Researcher: The target is a cupin 2 conserved barrel domain-containing protein, or possibly one domain of it: MMKVEPKQFGKLNGSLYSFEEVGDTLPMHDHSEGGVHVTFILSGSFRIHGGGWEMVSKAGAFIDWEPGQFHEFIALEPNSRCLNVLKNVLPIVEPFPPGA

The starting binder is a nanobody: EVQLVESGGGLVQPGGSLRLSCAASGRGFGTLNLAWFRQAPGQEREFVAGIDHTGLDFLYADSVRGRFTNSRDNSKNTLYLQMNSLRAEDTAVYYCAASLSKPLLDIFRNPGDAYWGQGTLVTVSS

Modelled complex:
């Protein structure tokens, strides 16, 4: 079972994802969520699929996502956790600045 | 700066295996994000595999996943590519690339200002 817990770090919002079992999945994510975000691998390890690629990321790693980089997370170890943090500090109704 | 020298290319039958090496010299190896690219005749250079400077992120093109494994040995300043279950479409010149600052997914999309080796030829032929 995959669980999601909202987190807040000052002005930045995030989500903690906890994957209890091997094979627990955060399904393919699209860029329509509008976020420029970073994923921190907190524990365990993940297989991550995207457009034309596959990544294996271990605890201690981070991935700095560009808009439109679809990705899906699959836990490779029990009790794998990752933290997703939105980098965008602008109001959601405004266009993202270049390079955000 | 960084100098990269590939070796280990050669002629191999389909289904065979080959191990490529990329020896690095110059700027500190442990800070480099490293990748393999390949270029077949008449084709654009394409990403094959990468490993970040921490050794915690491993990236593979879909065309090679499950068949190729990249690794790094910081004590020998060397990047490796183990190629198994080789196919005719794997025939290419294989290049090592290094970046000091560019994340693996950025190298995948556009290697940009990466340092490059001269390449080693792999031919897969029945």
């Amino acid at each position: 079972m995959m669980k999601v817990e909202p987190k807040q770090f000052g002005k930045l919002n995030g989500s903690l994802y906890s994957f209890e079992e091997v094979g627990d999945t955060l399904p393919m994510h699209d860029h329509s969520e509008g976020g420029v975000h970073v994923t921190f691998i907190l524990s365990g390890s993940f297989r991550i699929h995207g457009g034309g690629w596959e990544m294996v990321s271990k605890a201690g790693a981070f991935i700095d996502w560009e808009p439109g980089q679809f990705h899906e997370f699959i836990a490779l170890e029990p009790n794998s956790r990752c933290l997703n943090v939105l980098k965008n500090v602008l109001p959601i109704v405004e266009p993202f600045p270049p390079g955000a | 700066e960084v100098q990269l020298v590939e070796s280990g290319g050669g002629l191999v039958q389909p289904g065979g295996s080959l191990r490529l090496s990329c020896a690095a010299s110059g700027r500190g190896f442990g800070t480099l994000n490293l990748a393999w690219f390949r270029q077949a005749p008449g084709q654009e250079r394409e990403f094959v595999a990468g490993i970040d400077h921490t050794g915690l992120d491993f990236l593979y093109a879909d065309s090679v996943r499950g068949r190729f494994t990249n690794s790094r040995d910081n004590s020998k300043n060397t990047l490796y590519l183990q190629m198994n279950s080789l196919r005719a479409e794997d025939t290419a010149v294989y290049y090592c690339a290094a970046s000091l600052s560019k994340p693996l997914l950025d190298i995948f999309r556009n290697p940009g200002d990466a340092y490059w080796g001269q390449g080693t030829l792999v031919t897969v032929s029945s």

Where does it sit?

Modeller: On a mostly strand-forming stretch of the target, from about Gly52 to Glu66. With each chain numbered sequentially, the binder's CDR2 and adjoining framework pair backbone to backbone with target Gly52, Glu54, Val56 and Lys58, while CDR3 rests on target Trp53, Met55 and Trp65. All structures are computed, and each outcome comes from comparing predicted interfaces, not from measurement.

Researcher: Take L105F in CDR3, where the leucine lies against target Trp53, Met55 and Trp65.

Modeller: That candidate scores below the starting design. It has no reliable docked position, so its contacts cannot be read. The ring may be too bulky for this hydrophobic patch.

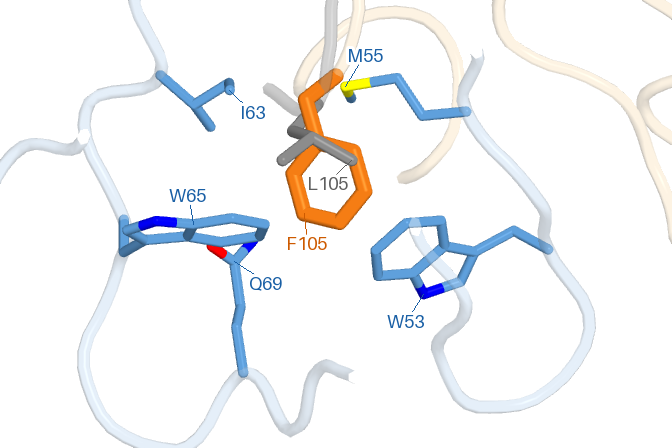
L105F near target Trp53, Met55 and Trp65, with the old side chain gray, the new one orange and target residues blue. Here and below, any dashes link polar atoms that lie close in one sampled model; the text goes by what most predictions agree on, which may be fewer bonds.

Researcher: What about P103N? That CDR3 proline has no lasting contact with the target.

Modeller: Predicted affinity is about the same. The asparagine leans on target Asp64 and hydrogen-bonds to its backbone, but this brings no clear benefit, and the starting design stays.

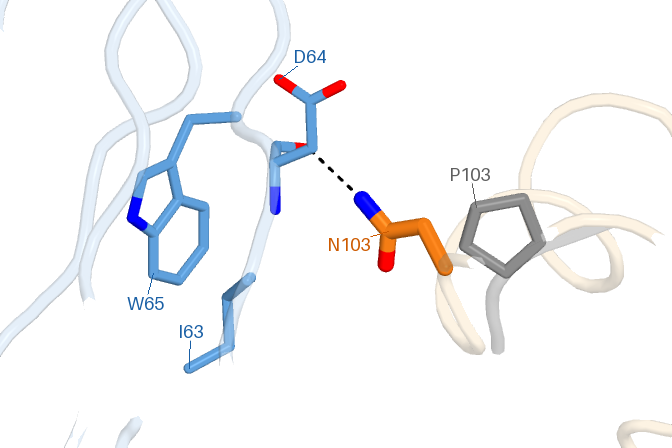
P103N beside target Ile63, Asp64 and Trp65.

Researcher: In CDR2, Asp57 touches target Met55 and hydrogen-bonds to target Ser57, while Leu59 covers target Trp53 and Met55. How does D57W/L59R do?

Modeller: It is predicted to bind more weakly, and its placement is too uncertain to give contacts. A large ring in a polar spot or a charge on a hydrophobic surface could each be responsible.

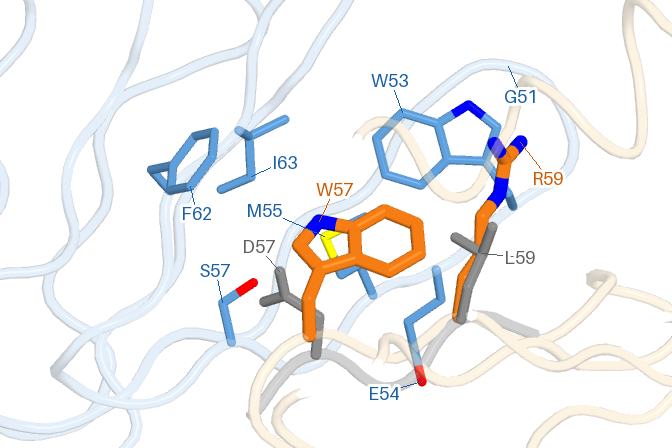
D57W/L59R overlaid on the earlier design's pose, near target Trp53, Met55 and Ser57.

Researcher: And P103N/I107L? Neither original CDR3 residue holds a consistent target contact.

Modeller: This pair scores far above the starting design and becomes the current lead. Asn103 only grazes target Asp64, Leu107 makes no stable contact, and binder Phe108 now reaches target Gly52. So little contact hardly explains the gain, though the loop may settle differently. P103N alone was neutral, which points to I107L or the combination.

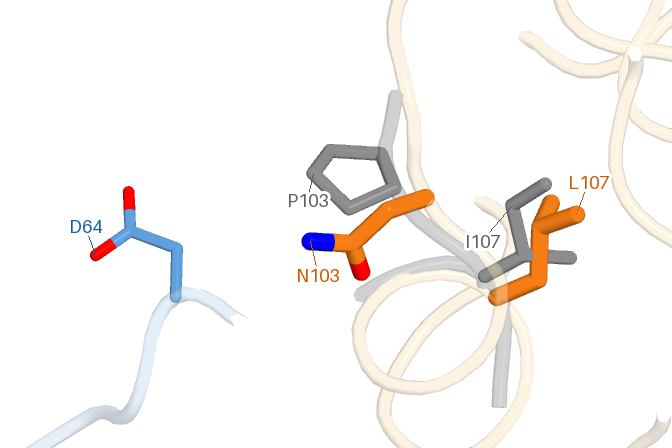
P103N/I107L with target Asp64.

Researcher: How about G30S, at a CDR1 glycine that does not engage the target?

Modeller: It scores level with the current lead. The serine makes no regular contact either, and it is not kept.

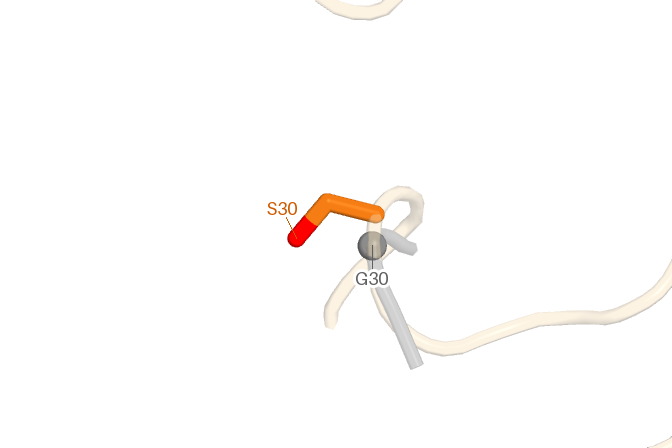
G30S, with no target residue close enough to draw.

Researcher: Arg109 in CDR3 just brushes target Glu66 and Gln69. What does R109Y do?

Modeller: Predicted affinity is higher, and this becomes the current lead. The tyrosine hydrogen-bonds to target Trp53 and lies against Gln69. Binder Asn103 engages target Asp64, binder Asp57 touches target Met55 again, and binder Asp106 is no longer close to the like-charged target Glu66. A rigid ring with a polar tip plausibly fits this edge better than a flexible arginine.

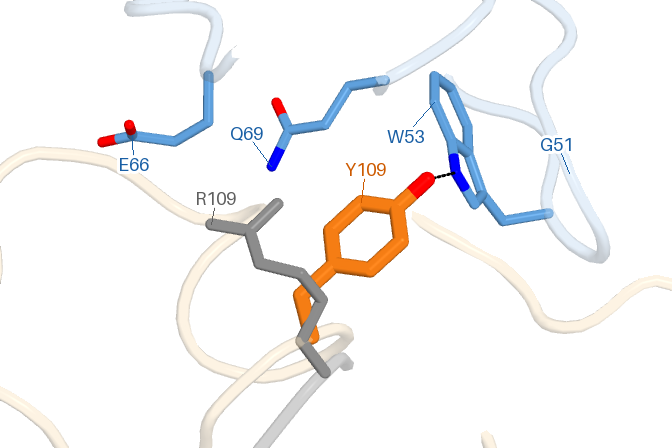
R109Y near target Trp53, Glu66 and Gln69.

Researcher: Consider F58M/L59V in CDR2. Phe58 pairs its backbone with target Val56 and rests on target Lys58, and Leu59 covers target Trp53 and Met55.

Modeller: The candidate scores below the current lead. The backbone bond survives and valine touches the same residues as leucine, but the Lys58 contact goes, as does binder Asp62's packing on target Trp53. Shorter valine may fill the patch less well, although the two mutations cannot be separated here.

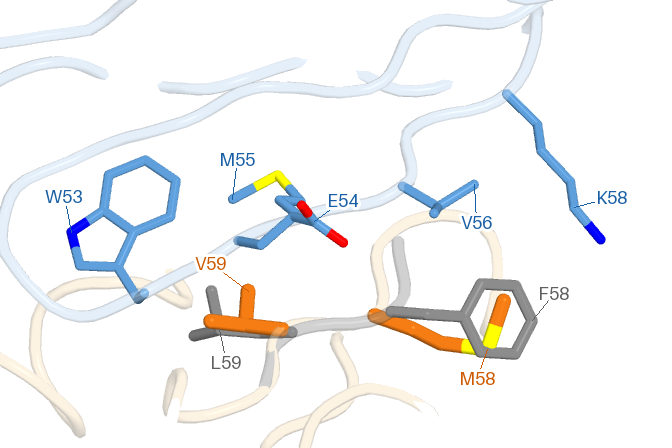
F58M/L59V along the target strand from Trp53 to Lys58.

Researcher: What happens with L105F on the current lead, where the leucine still meets target Trp53, Met55 and Trp65?

Modeller: It is predicted to bind much more weakly. Phenylalanine touches the same residues, and binder Phe58 and Asp62 gain contacts with target Val56 and Trp53. However, binder Asp57, Asn103 and Phe108 lose their packing on target Met55, Asp64 and Gly52, respectively. The larger ring probably nudges its neighbours away, which would fit its earlier result.

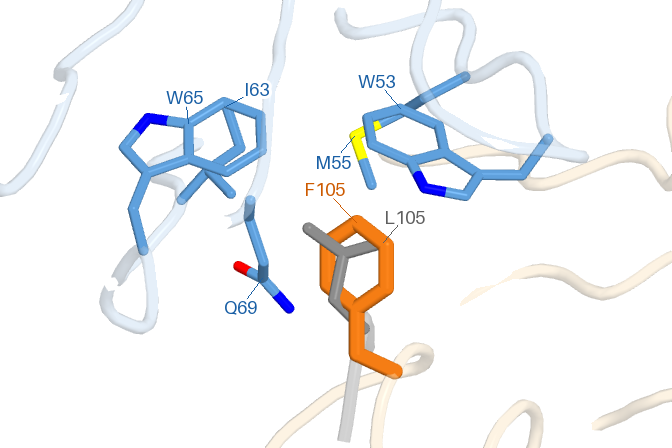
L105F among target Trp53, Met55, Ile63 and Trp65.

Researcher: And F58G/L59I, replacing the ring on target Lys58 and the leucine on target Trp53 and Met55?

Modeller: Predicted affinity is far lower. Gly58 keeps the backbone bond to target Val56, and isoleucine keeps leucine's partners. Yet the ring contact disappears, binder Leu56 loses its backbone bond to target Lys58, and binder Asp62 slips off target Trp53. Glycine may loosen the strand pairing, and isoleucine may fit poorly.

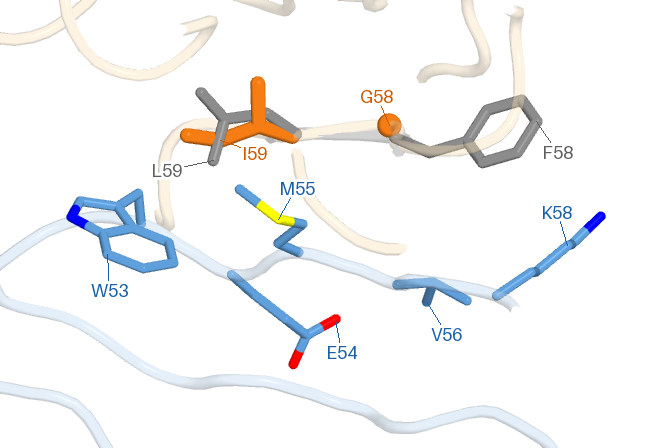
F58G/L59I beside target Trp53, Met55, Val56 and Lys58.

Researcher: F58L/L59I changes those same residues, facing target Lys58 on one side and Trp53 and Met55 on the other. How does it compare?

Modeller: It scores far below the current lead. Only the packing on target Lys58 is lost, which seems too little to explain the drop. These paired candidates all put a side chain that branches next to the backbone at binder position 59, so shape there may matter.

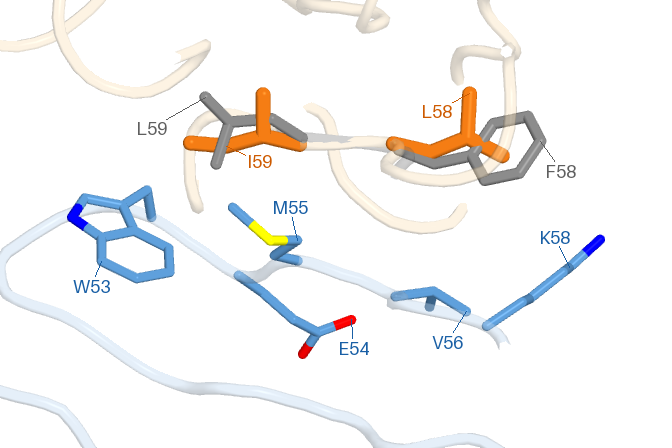
F58L/L59I with target Trp53, Met55, Val56 and Lys58.

Researcher: Phe108 in CDR3 sits on target Gly52 and Trp53. What about F108W?

Modeller: Predicted binding is essentially unchanged. Tryptophan covers the same residues, suggesting room for a larger ring but no reward for it. Phenylalanine stays.

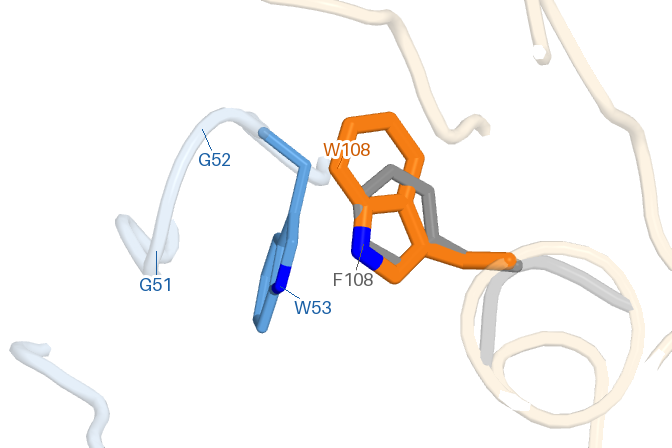
F108W near target Gly51, Gly52 and Trp53.

Researcher: And F58T alone, at the residue that bonds to target Val56 and leans on target Lys58?

Modeller: It scores about even with the current lead and is not adopted. Threonine keeps the backbone bond but gives up Lys58, and binder Asp62 stops packing on target Trp53. Those contacts therefore look dispensable. That casts more suspicion on the position 59 mutations in the earlier pairs, though none appears alone.

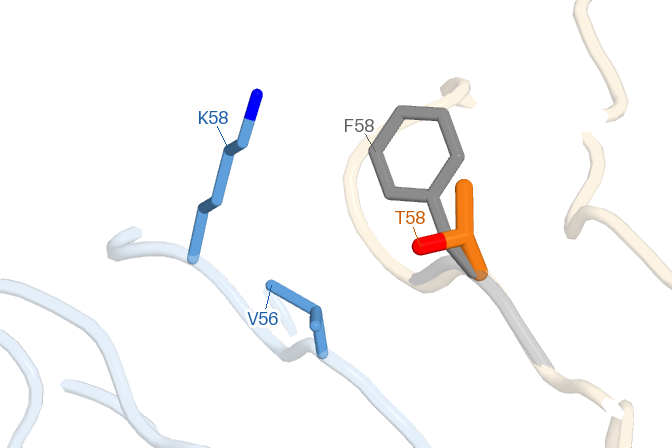
F58T beside target Val56 and Lys58.

Researcher: Lys102 in CDR3 makes only glancing contact with target Phe62. Does K102H matter?

Modeller: Predicted affinity hardly moves. Histidine skims Phe62 just as lightly, and the lysine is retained.

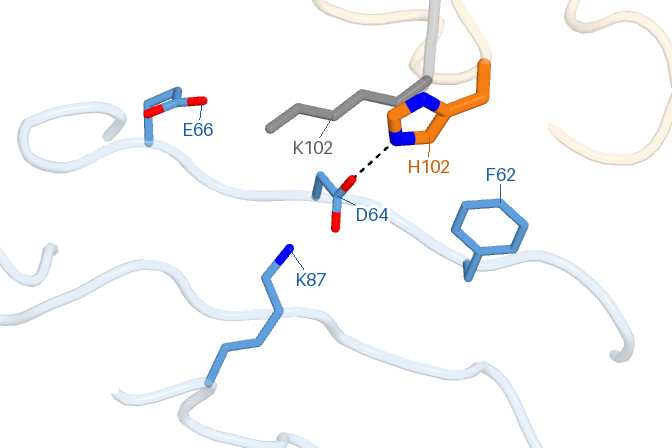
K102H near target Phe62, Asp64, Glu66 and Lys87.

Researcher: What about D57N, where the aspartate touches target Met55 and hydrogen-bonds to target Ser57?

Modeller: It is predicted to bind more tightly and becomes the current lead. Asparagine keeps both contacts and adds a hydrogen bond to the backbone of target Phe62. The likely reason is that an amide can donate a hydrogen bond, which a charged carboxylate cannot, at almost the same size. The gain comes even though binder Asp106 is again near target Glu66.

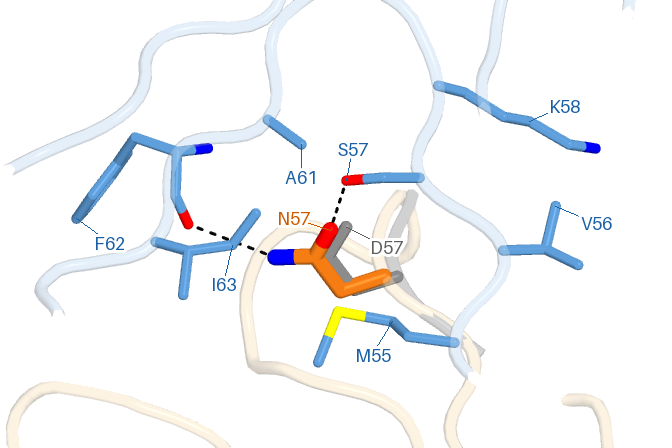
D57N among target Met55, Ser57 and Phe62.

Researcher: Take N57Y/D106N. Asn57 contacts target Met55, Ser57 and Phe62, and Asp106 in CDR3 sits near the negative charge of target Glu66.

Modeller: This candidate scores far below the current lead. Tyrosine lies on target Met55 and Ser57 without either hydrogen bond, and binder Leu56 and Phe58 both lose their packing on target Lys58. Asn106 removes the charge repulsion but only skirts target Glu66 and Gln69. Crowding by the tyrosine is a reasonable suspect, although D106N could contribute.

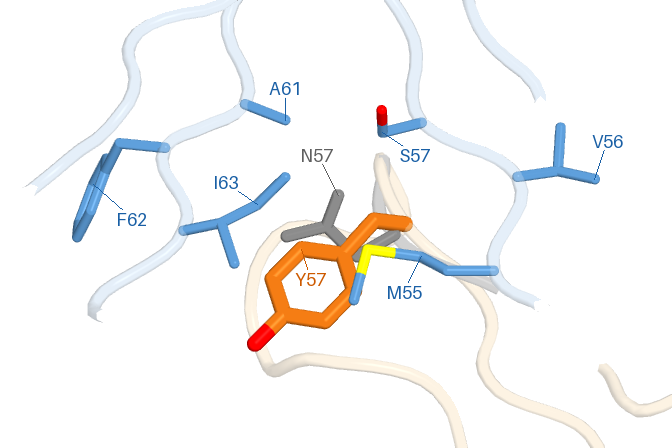
N57Y near target Met55, Ser57 and Phe62.

Researcher: How does N57Q/F58Y fare? Asn57 hydrogen-bonds to target Ser57 and Phe62, and Phe58 contacts target Val56 and Lys58.

Modeller: Its predicted affinity is similar to the current lead's, so it is not carried forward. Glutamine preserves both hydrogen bonds and the Met55 contact, and also packs against target Ser57 and Ala61. Tyr58 keeps its backbone bond but leaves Lys58. Elsewhere, binder Leu105 reaches target Ile63, and binder Asp106 is clear of target Glu66. The result fits a preference for an amide at binder position 57.

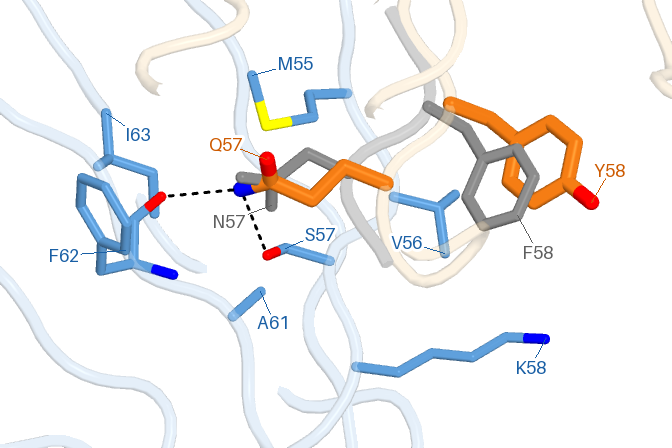
N57Q/F58Y along target Met55 to Lys58 and Ala61 to Ile63.

Researcher: And F108L, replacing the ring on target Gly52 and Trp53?

Modeller: The two designs score about alike, and phenylalanine remains. Leucine loses Gly52 but holds Trp53, so hydrophobic cover of that tryptophan may be all this position needs.

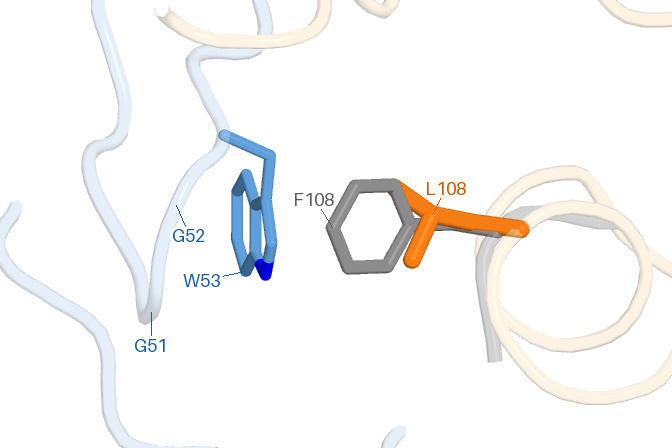
F108L beside target Gly51, Gly52 and Trp53.

Researcher: In the current lead, binder Lys102 forms a salt bridge with target Asp64 and lies near the positive target Lys87. What does K102N do?

Modeller: There is no clear change in predicted binding, and the lysine stays. Asparagine makes only faint contact with target Phe62. Losing an attraction and a repulsion together may roughly cancel out.

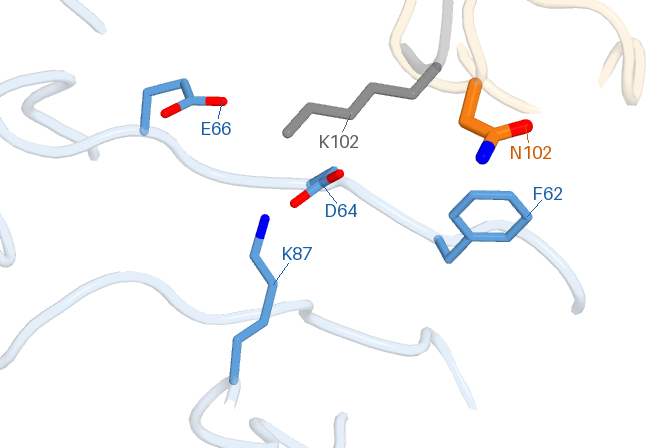
K102N near target Phe62, Asp64 and Lys87.

Researcher: Which design is best overall?

Modeller: The one carrying D57N/P103N/I107L/R109Y: EVQLVESGGGLVQPGGSLRLSCAASGRGFGTLNLAWFRQAPGQEREFVAGIDHTGLNFLYADSVRGRFTNSRDNSKNTLYLQMNSLRAEDTAVYYCAASLSKNLLDLFYNPGDAYWGQGTLVTVSS

It scores far above the starting design, and its interface is predicted with confidence.

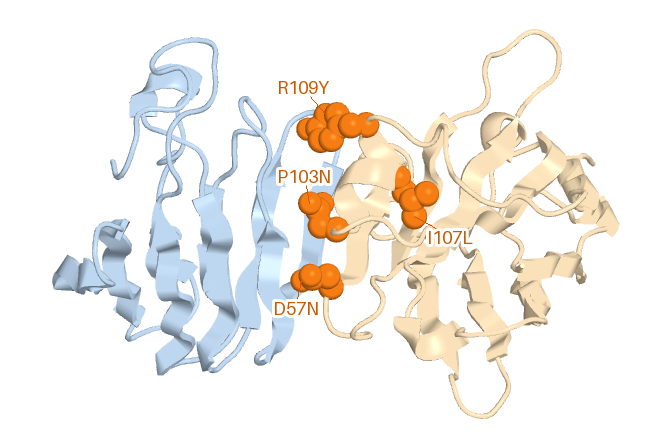
The final complex, with the target pale blue, the binder pale orange and side chains that differ from the start as orange spheres.

Researcher: So what does this target want from a binder?

Modeller: The predictions favor a strand paired with the target's own, through backbone bonds from binder Leu56, Phe58, Tyr60 and Asp62, alongside a salt bridge from binder Arg65 to target Glu54. They favor leucines at binder positions 59 and 105 on the hydrophobic patch around target Trp53 and Met55. Binder position 57 does best with an amide that reaches target Ser57 and the Phe62 backbone, and position 109 with a tyrosine against target Trp53 and Gln69. Asn103 and Leu107 are favored together, for reasons the contacts leave unclear.

There is more freedom elsewhere in the binder: position 108 accepts hydrophobic side chains of several sizes, 58 tolerates threonine, and the mutations at 30 and 102 make little difference. The clearest thing to avoid is phenylalanine at 105. Large aromatics at 57 and replacements for Leu59 also look unfavorable, though that evidence comes only from paired mutations.